# Side-chain changes in a nanobody against an HMA domain-containing protein

The starting design is a nanobody (VHH) modelled against an HMA domain-containing protein from Flavobacteriaceae.

Target sequence: MKQQIARIQVQNNFCERCKSSIQTKLTKIRDVSNVRLYPKESLVVFNFFRANELSDVLNALTEMGYPEEGERINRDTLLRSKWCMC

Starting nanobody: QLQLVESGGGLVQPGGSLRLSCEASGFTFSLAQMYWYRQAPGKQRELVAFIYSSGETIYADSVKGRFTISRDNAKNTVYLQMNSLRPEDTAIYYCVTRLEERGRYLKYWGKGTPVTVSS

Predicted starting complex, target first:
Amino acid sequence: MKQQIARIQVQNNFCERCKSSIQTKLTKIRDVSNVRLYPKESLVVFNFFRANELSDVLNALTEMGYPEEGERINRDTLLRSKWCMC
Amino acid sequence: QLQLVESGGGLVQPGGSLRLSCEASGFTFSLAQMYWYRQAPGKQRELVAFIYSSGETIYADSVKGRFTISRDNAKNTVYLQMNSLRPEDTAIYYCVTRLEERGRYLKYWGKGTPVTVSS
């Protein structure tokens, strides 16, 4: 299977502590690799193969409080994502 | 300006077929990646399939072999042919694109077209 690259702009900035937490979370997702995080750009970059991995990463980011730019998410989802403190 | 208008959703029996269309405007369609997402009530959004400007396609395992994404650049339209439909495919289906603007990657959604698969 050919590796694909995703470049995901997230709504909220993340600090170095949260960057580490995001890295750990995303690298545990099956078939997600080469995770690169750019705090200044609010940018998440990674390799994947199938639409499944892209869905899983986007959902994980939303749960952590970093929904993709352009997502409409409800307030309750954002409030539930309090675990990462800067 | 930017518009994504889905059509072709409806009620269909299990094993049936539907073809979704998404007509795009307000950007250079031939250079864009186009995506189909779906969301069932009470569930998270799921990326179903997407197609590169080159025509290369990527699918979720749950639809591979049953759904086919395609594009017609002359009509600024992306399609989702859905065959062998199952009740689990019931959802609102969204046409989506991501565009790079001034170094940012912005996601745009259509309004969605509902698909119900029921016996």

Residues are numbered sequentially along each chain, not by an antibody scheme. All structures and binding effects here are predictions, not experimental results.

The nanobody's framework lies against the target's helices, with Y37 on target L58 and L47 on target A51 and L54. CDR2 meets target K2, Q4 and the stretch from F48 to A51. CDR3 reaches target R7 and Q9 and faces an acidic loop carrying E68, E69 and E71.

Every mutation is in the nanobody. Each mutant is compared with the template, the best design so far, and its mutations carry forward only if it becomes the new template.

## Y59I and Y105W

In CDR2, Y59 makes a backbone-to-backbone hydrogen bond with target A51, while Y105 in CDR3 rests against target R7 and L43. The calculation strongly disfavors this mutant. It yields no reliable binding geometry, and neither mutation can be blamed individually.

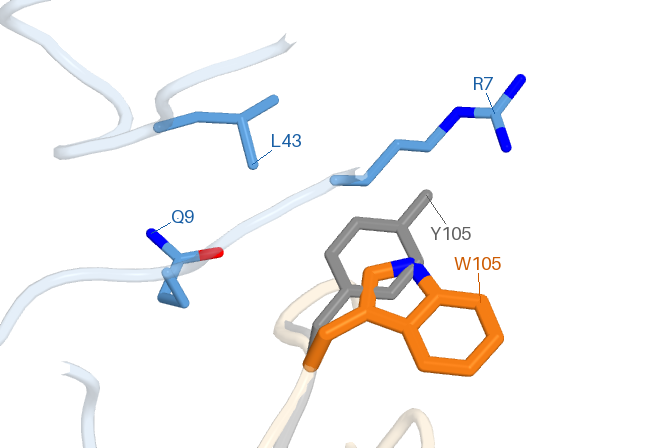
Y105W is shown near target R7, Q9 and L43, with the old side chain gray, the new one orange and target residues blue. Throughout, dashed lines are the polar contacts of just the one model drawn; some don't hold up in repeat predictions, and the text doesn't count them.

## Y59Q

Here only Y59, the backbone partner of target A51, changes. The mutant is expected to be a weaker binder. Glutamine keeps the hydrogen bond, though nanobody K107 loses its packing against target E71. The local contacts do not explain the result.

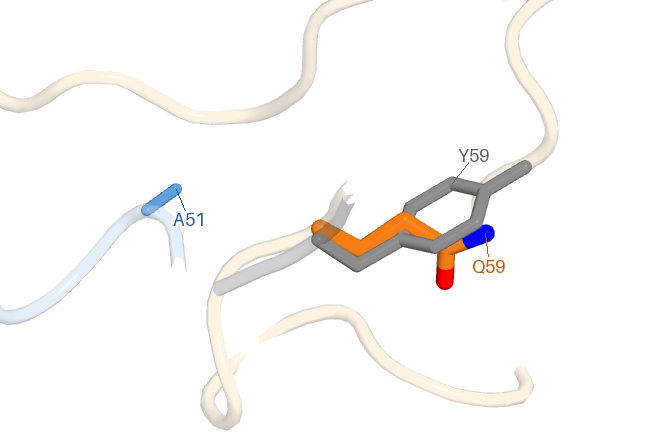
Y59Q is shown beside target A51.

## I58L and Y59R

In CDR2, I58 lies against target Q4 and R50, next to the bond between Y59 and target A51. The pair is disfavored by the calculation. The new leucine keeps only the Q4 contact, and the arginine loses the backbone bond. These losses may outweigh a new contact between nanobody F50 and target A51.

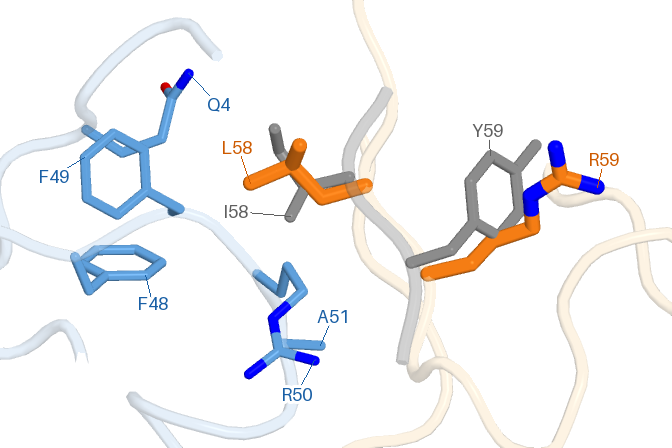
I58L and Y59R appear with target Q4 and F48 through A51.

## Y52F, E56R and Y105V

In CDR2, Y52 hydrogen-bonds to target Q4 and E56 forms a salt bridge with target K2, while Y105 of CDR3 touches target R7 and L43. Much weaker binding is expected, and the complex cannot be modelled with confidence. A missing hydroxyl, repulsion from K2 and a lost ring could all contribute.

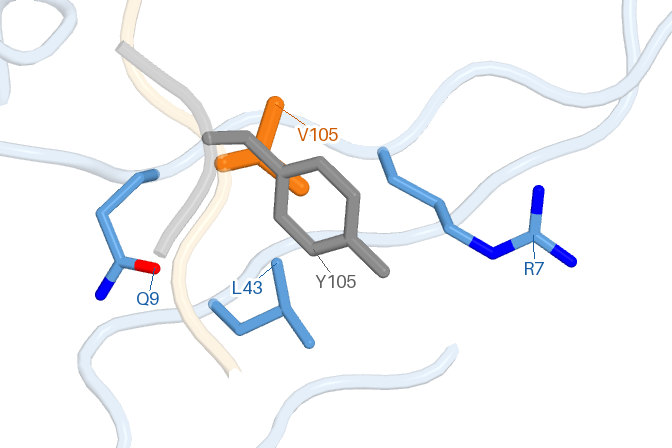
Y105V appears with target R7, Q9 and L43.

## I58M, Y59H and K107Y

I58 and Y59 contact target Q4, R50 and A51, and K107 in CDR3 forms salt bridges with target E68 and E71. This combination is heavily disfavored by the calculation. Without a dependable structure, the cause remains unresolved among the three mutations.

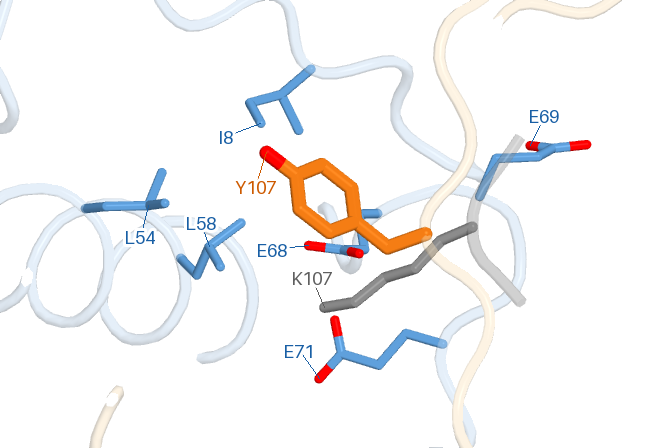
K107Y is shown among target I8, L58, E68, E69 and E71.

## Q33D and I58N

Q33 in CDR1 has no steady target contact, whereas I58 leans on target Q4 and R50. The calculation favors this mutant, and it becomes the template.

N58 retains the R50 contact and hydrogen-bonds to the backbone of target F49 and A51. Nanobody F50 gains contact with A51, while Y59 loses its bond there. An amide can satisfy backbone groups as isoleucine cannot, which plausibly explains the gain. D33 still makes no steady contact, but its contribution is not isolated.

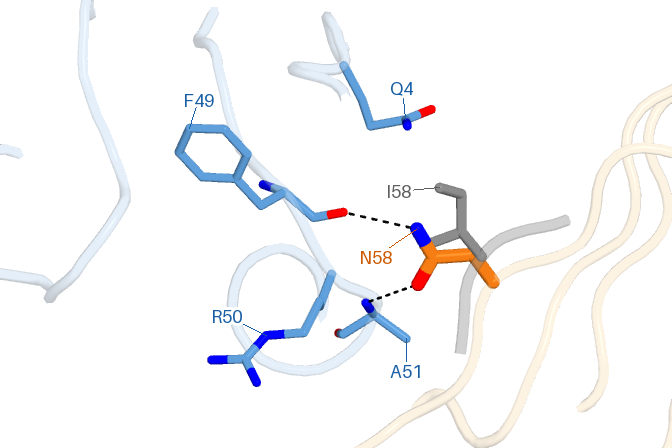
I58N is shown with target Q4, F49, R50 and A51.

## N58V, R98Q and K107H

N58 bonds to the target backbone, while in CDR3 R98 pairs with target E68 and K107 with target E68 and E71. The mutant is expected to be a far weaker binder and has no reliable placement. Valine cannot make the amide's hydrogen bonds and CDR3 loses positive charge, so either region may be responsible.

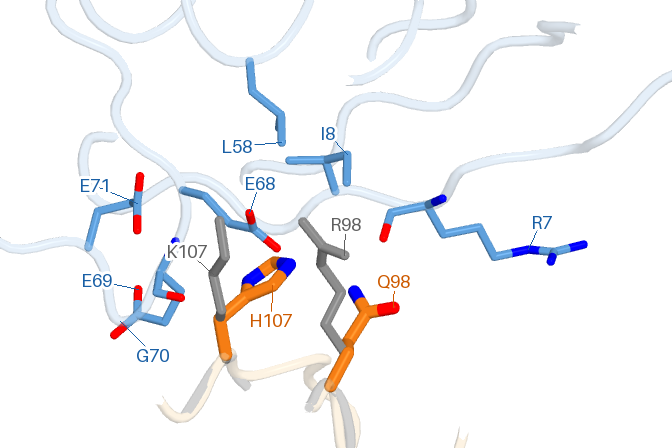
K107H and R98Q are laid onto the earlier design's pose near target E68, E69 and E71.

## Y52L and N58G

Y52 hydrogen-bonds to target Q4, and N58 to the backbone of target F49 and A51. Weaker binding is expected. L52 still touches Q4 but forms no bond, and G58 has no steady contact. The lost polar interactions probably matter more than the gains nearby, which include Y59's restored bond to target A51.

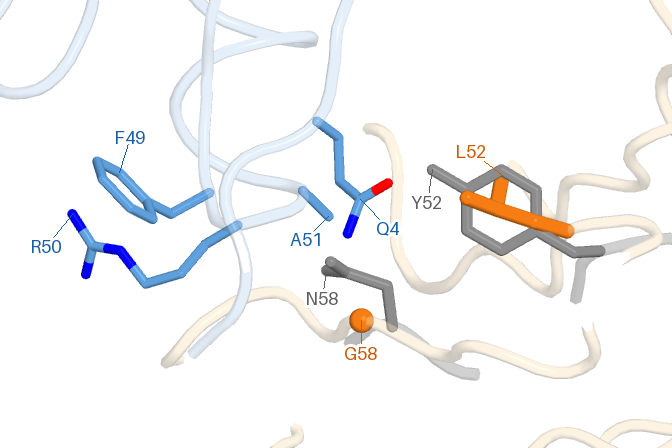
N58G and Y52L appear with target Q4, F49, R50 and A51.

## N58F

This mutation alone replaces the amide that sits against target F49, R50 and A51. The calculation strongly disfavors it and settles on no trustworthy complex. Phenylalanine offers no side-chain hydrogen bonds and may be too bulky so close to the target backbone.

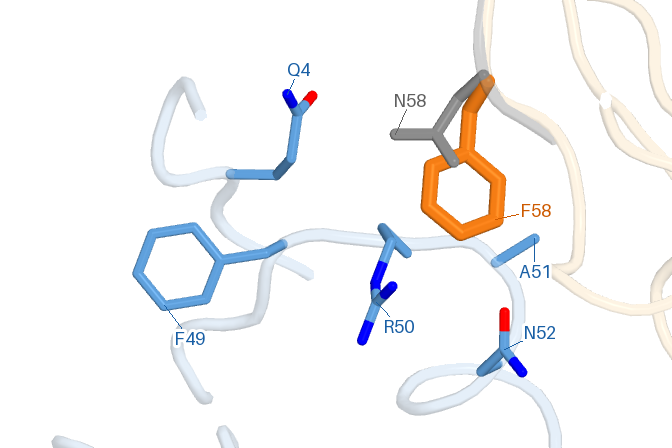
N58F is overlaid on the earlier pose beside target Q4 and F49 through N52.

## F50T and Y59F

F50 in CDR2 rests on target F48 and A51, while Y59 now only grazes target R50, A51 and N52. The mutant is expected to bind much more weakly. Its geometry is uncertain, but threonine may be too small to replace the ring at position 50. An effect of Y59F cannot be excluded.

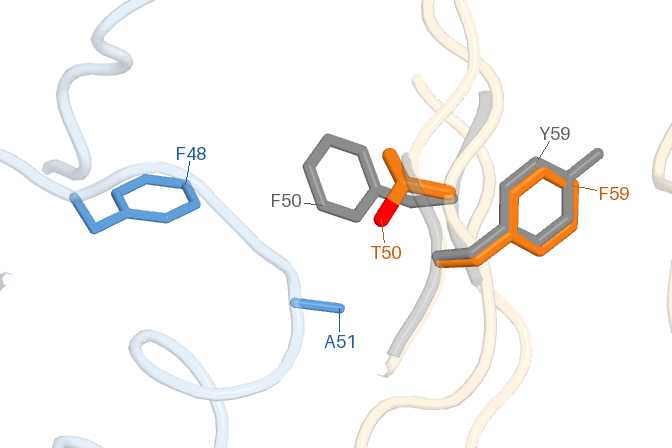
F50T and Y59F are overlaid on the earlier pose with target F48 and A51.

## Y105V and K107E

In this template, Y105 touches target R7, and K107 pairs with target E68 and E71. The calculation disfavors the pair by a wide margin, leaving no convincing arrangement. Glutamate is likely repelled by the acidic loop, and losing the ring may add to the cost.

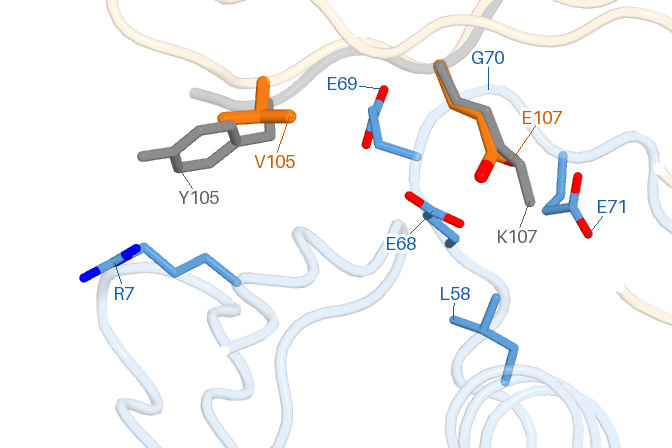
K107E and Y105V are placed on the earlier pose near target R7, E68 and E71.

## Y59W, R98F and R104L

Y59 has only marginal contacts, R98 pairs with target E68, and R104 in CDR3 touches target Q9 and pairs with target E69. A much weaker binder is expected, with no well-defined complex. Replacing two arginines with nonpolar residues beside acidic partners is a plausible cause, although the tryptophan could also interfere.

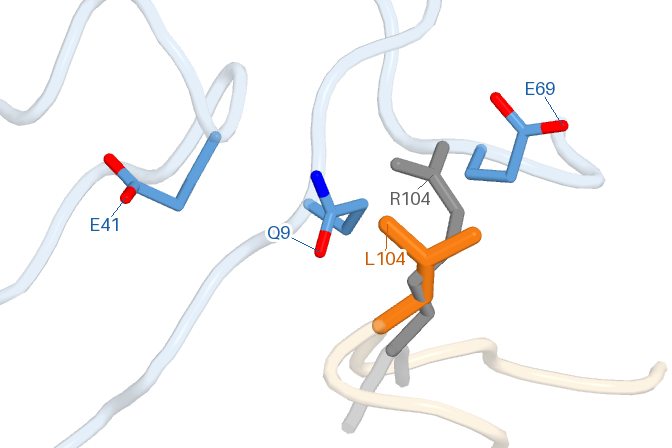
R104L is shown with target Q9, E41 and E69.

## F50L and R104N

F50 covers target F48 and A51, and R104 reaches target Q9 and E69. This mutant is disfavored by the calculation. L50 merely brushes target L54, while N104 hydrogen-bonds to Q9 but has no salt bridge. That bond and extra packing by nanobody R98 apparently fail to repay the losses.

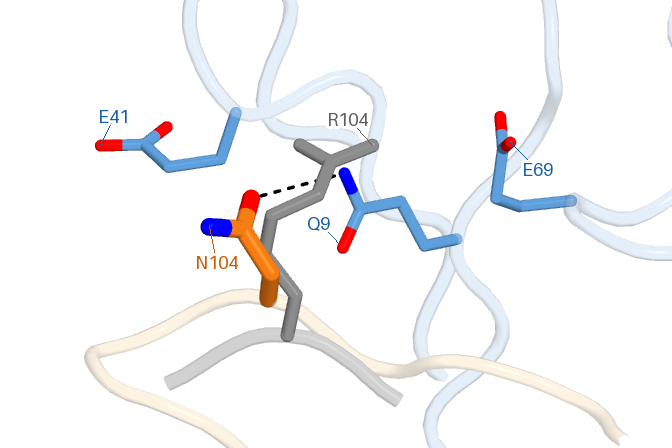
R104N appears with target Q9, E41 and E69.

## Y105F

This mutation removes the hydroxyl from the ring lying against target R7. Predicted binding is essentially unchanged, so the template keeps tyrosine. F105 touches target R7 and L43, and its backbone bonds to target Q9, suggesting that the hydroxyl is dispensable.

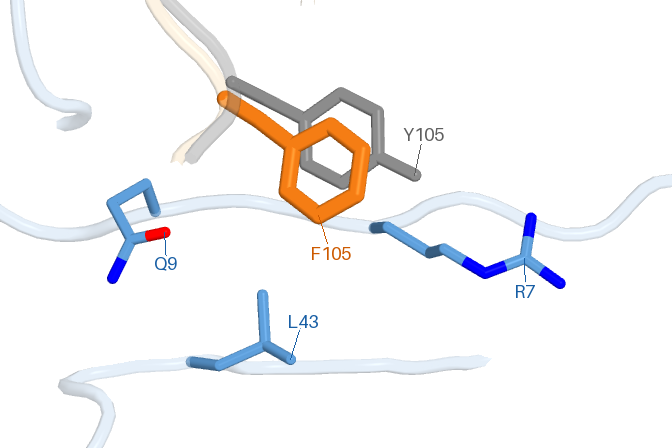
Y105F is shown with target R7, Q9 and L43.

## K107E

The lysine paired with target E68 and E71 now has its charge reversed with no other change. The calculation strongly disfavors the mutant and cannot place it reliably. Repulsion between carboxylates is the likely reason, and this mutation could by itself account for the earlier result with Y105V.

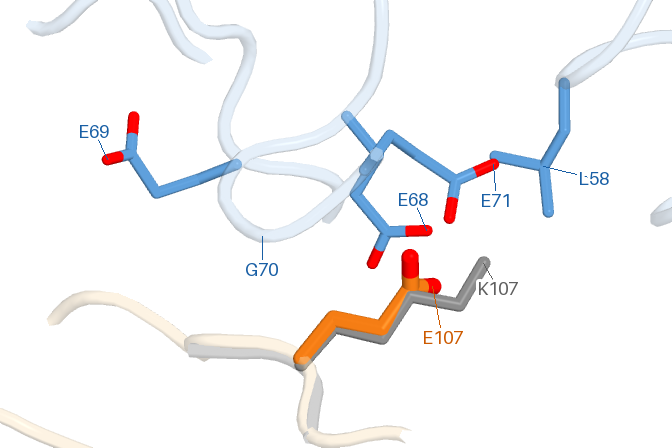
K107E is laid onto the earlier pose near target L58 and E68 through E71.

## L106R

L106 in CDR3 makes only glancing contact with target E69. The mutant is expected to be a stronger binder and becomes the template.

R106 lies along target E69 and G70 and forms a salt bridge with E69. Nanobody R104 gains a bond to the backbone of target E41, while Y37 loses contact with target L58. A long, positive side chain appears to suit this acidic surface better than leucine does.

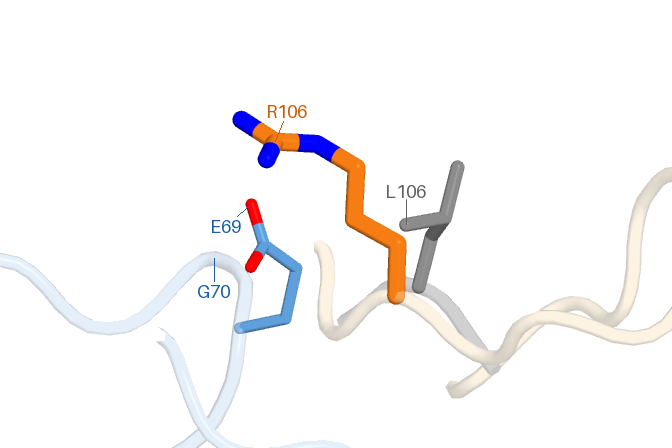
L106R is shown beside target E69 and G70.

## L31R

L31 in CDR1 has no lasting contact with the target. The calculation is indifferent to this mutation, and the template stays. R31 also finds no partner, which probably explains the result, although the backbone of nanobody G110 gains a bond to target R72.

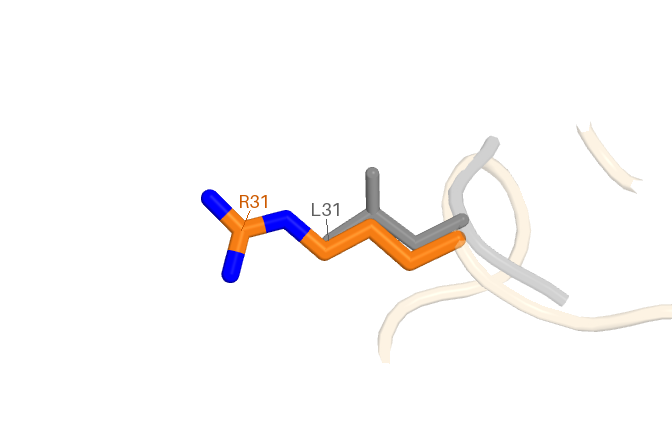
L31R is shown with no target residue close enough to draw.

## R104I and R106L

R104 touches target Q9 and bonds to the backbone of target E41, while R106 pairs with target E69. Far weaker binding is expected. I104 scarcely reaches Q9, and L106 only skims E69. Despite some new contacts elsewhere, the drop is larger than the earlier gain from L106R, suggesting that both arginines contribute.

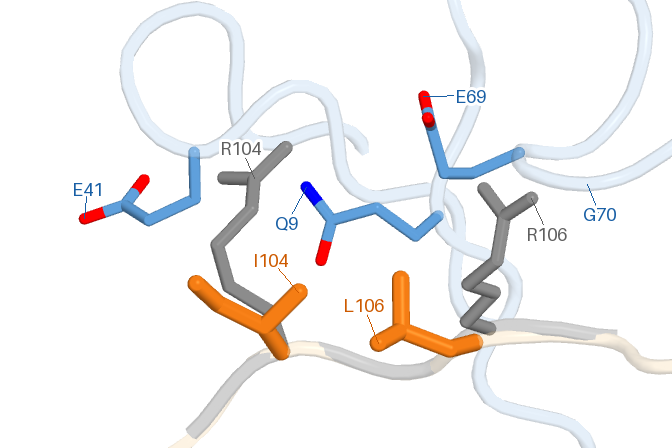
R104I and R106L appear with target Q9, E41, E69 and G70.

## L31R, E101V and K107A

Neither L31 in CDR1 nor E101 in CDR3 contacts the target steadily. K107 forms salt bridges with target E68 and E71 and a backbone-to-backbone bond with target E69. The mutant is favored by the calculation, and all three mutations enter the template.

A107 gives up the salt bridges but keeps the backbone bond and still touches E68. R31 and V101 make no steady contacts, while framework Y37 and R45 gain contacts with target L58. Alanine may let the framework settle closer, and removing E101 may ease repulsion from the acidic loop. L31R alone changes little, and the other two mutations are not isolated.

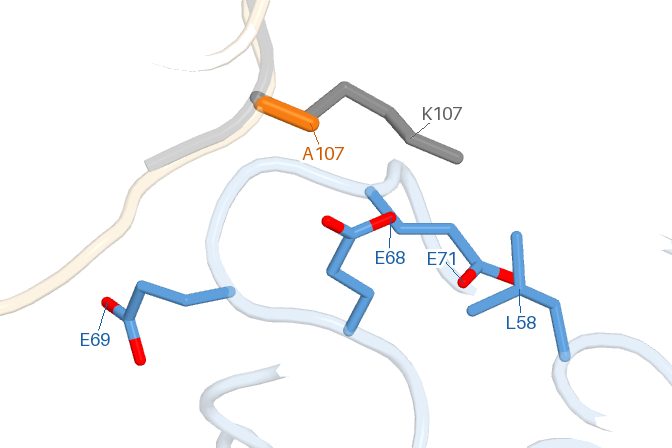
K107A is shown with target L58, E68, E69 and E71.

## The final design: L31R, Q33D, I58N, E101V, L106R and K107A

This last template ranks highest in the series and is expected to be a much stronger binder than the starting design. Its interface is predicted with confidence.

Final sequence: QLQLVESGGGLVQPGGSLRLSCEASGFTFSRADMYWYRQAPGKQRELVAFIYSSGETNYADSVKGRFTISRDNAKNTVYLQMNSLRPEDTAIYYCVTRLEVRGRYRAYWGKGTPVTVSS

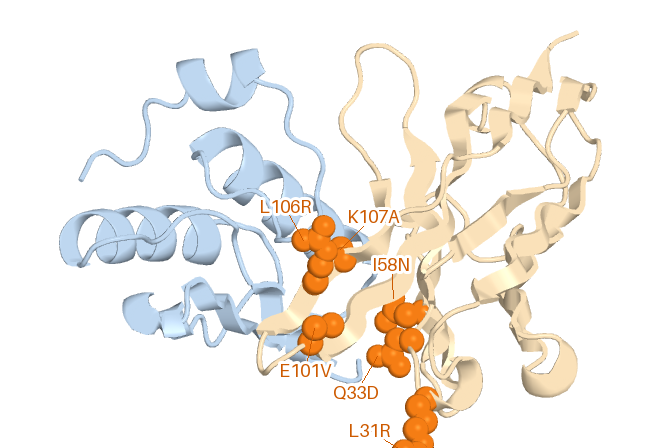
The whole final complex shows the target in pale blue and the nanobody in pale orange, with side chains that differ from the start as orange spheres.

## What this target wants from a binder

The predictions favor a positively charged CDR3 facing the acidic loop, with R98 at target E68 and R104 and R106 at target E69. Not every salt bridge is needed, since position 107 accepts alanine in the final combination. At position 105, either tyrosine or phenylalanine supplies a ring against target R7.

In CDR2, they favor asparagine at 58 to bond with the target backbone, and tyrosine over glutamine at 59. Combined mutants also support keeping F50 on target F48, Y52 on target Q4 and, less certainly, E56 at target K2. Framework Y37, Q44, R45, L47 and D61 form the interface around the helices, though no mutant tests them.

The clearest things to avoid are a negative charge at 107 and a bulky nonpolar ring at 58. The predictions also disfavor every combination that removes the ring at 50 or 105 or replaces the CDR3 arginines that contact the target.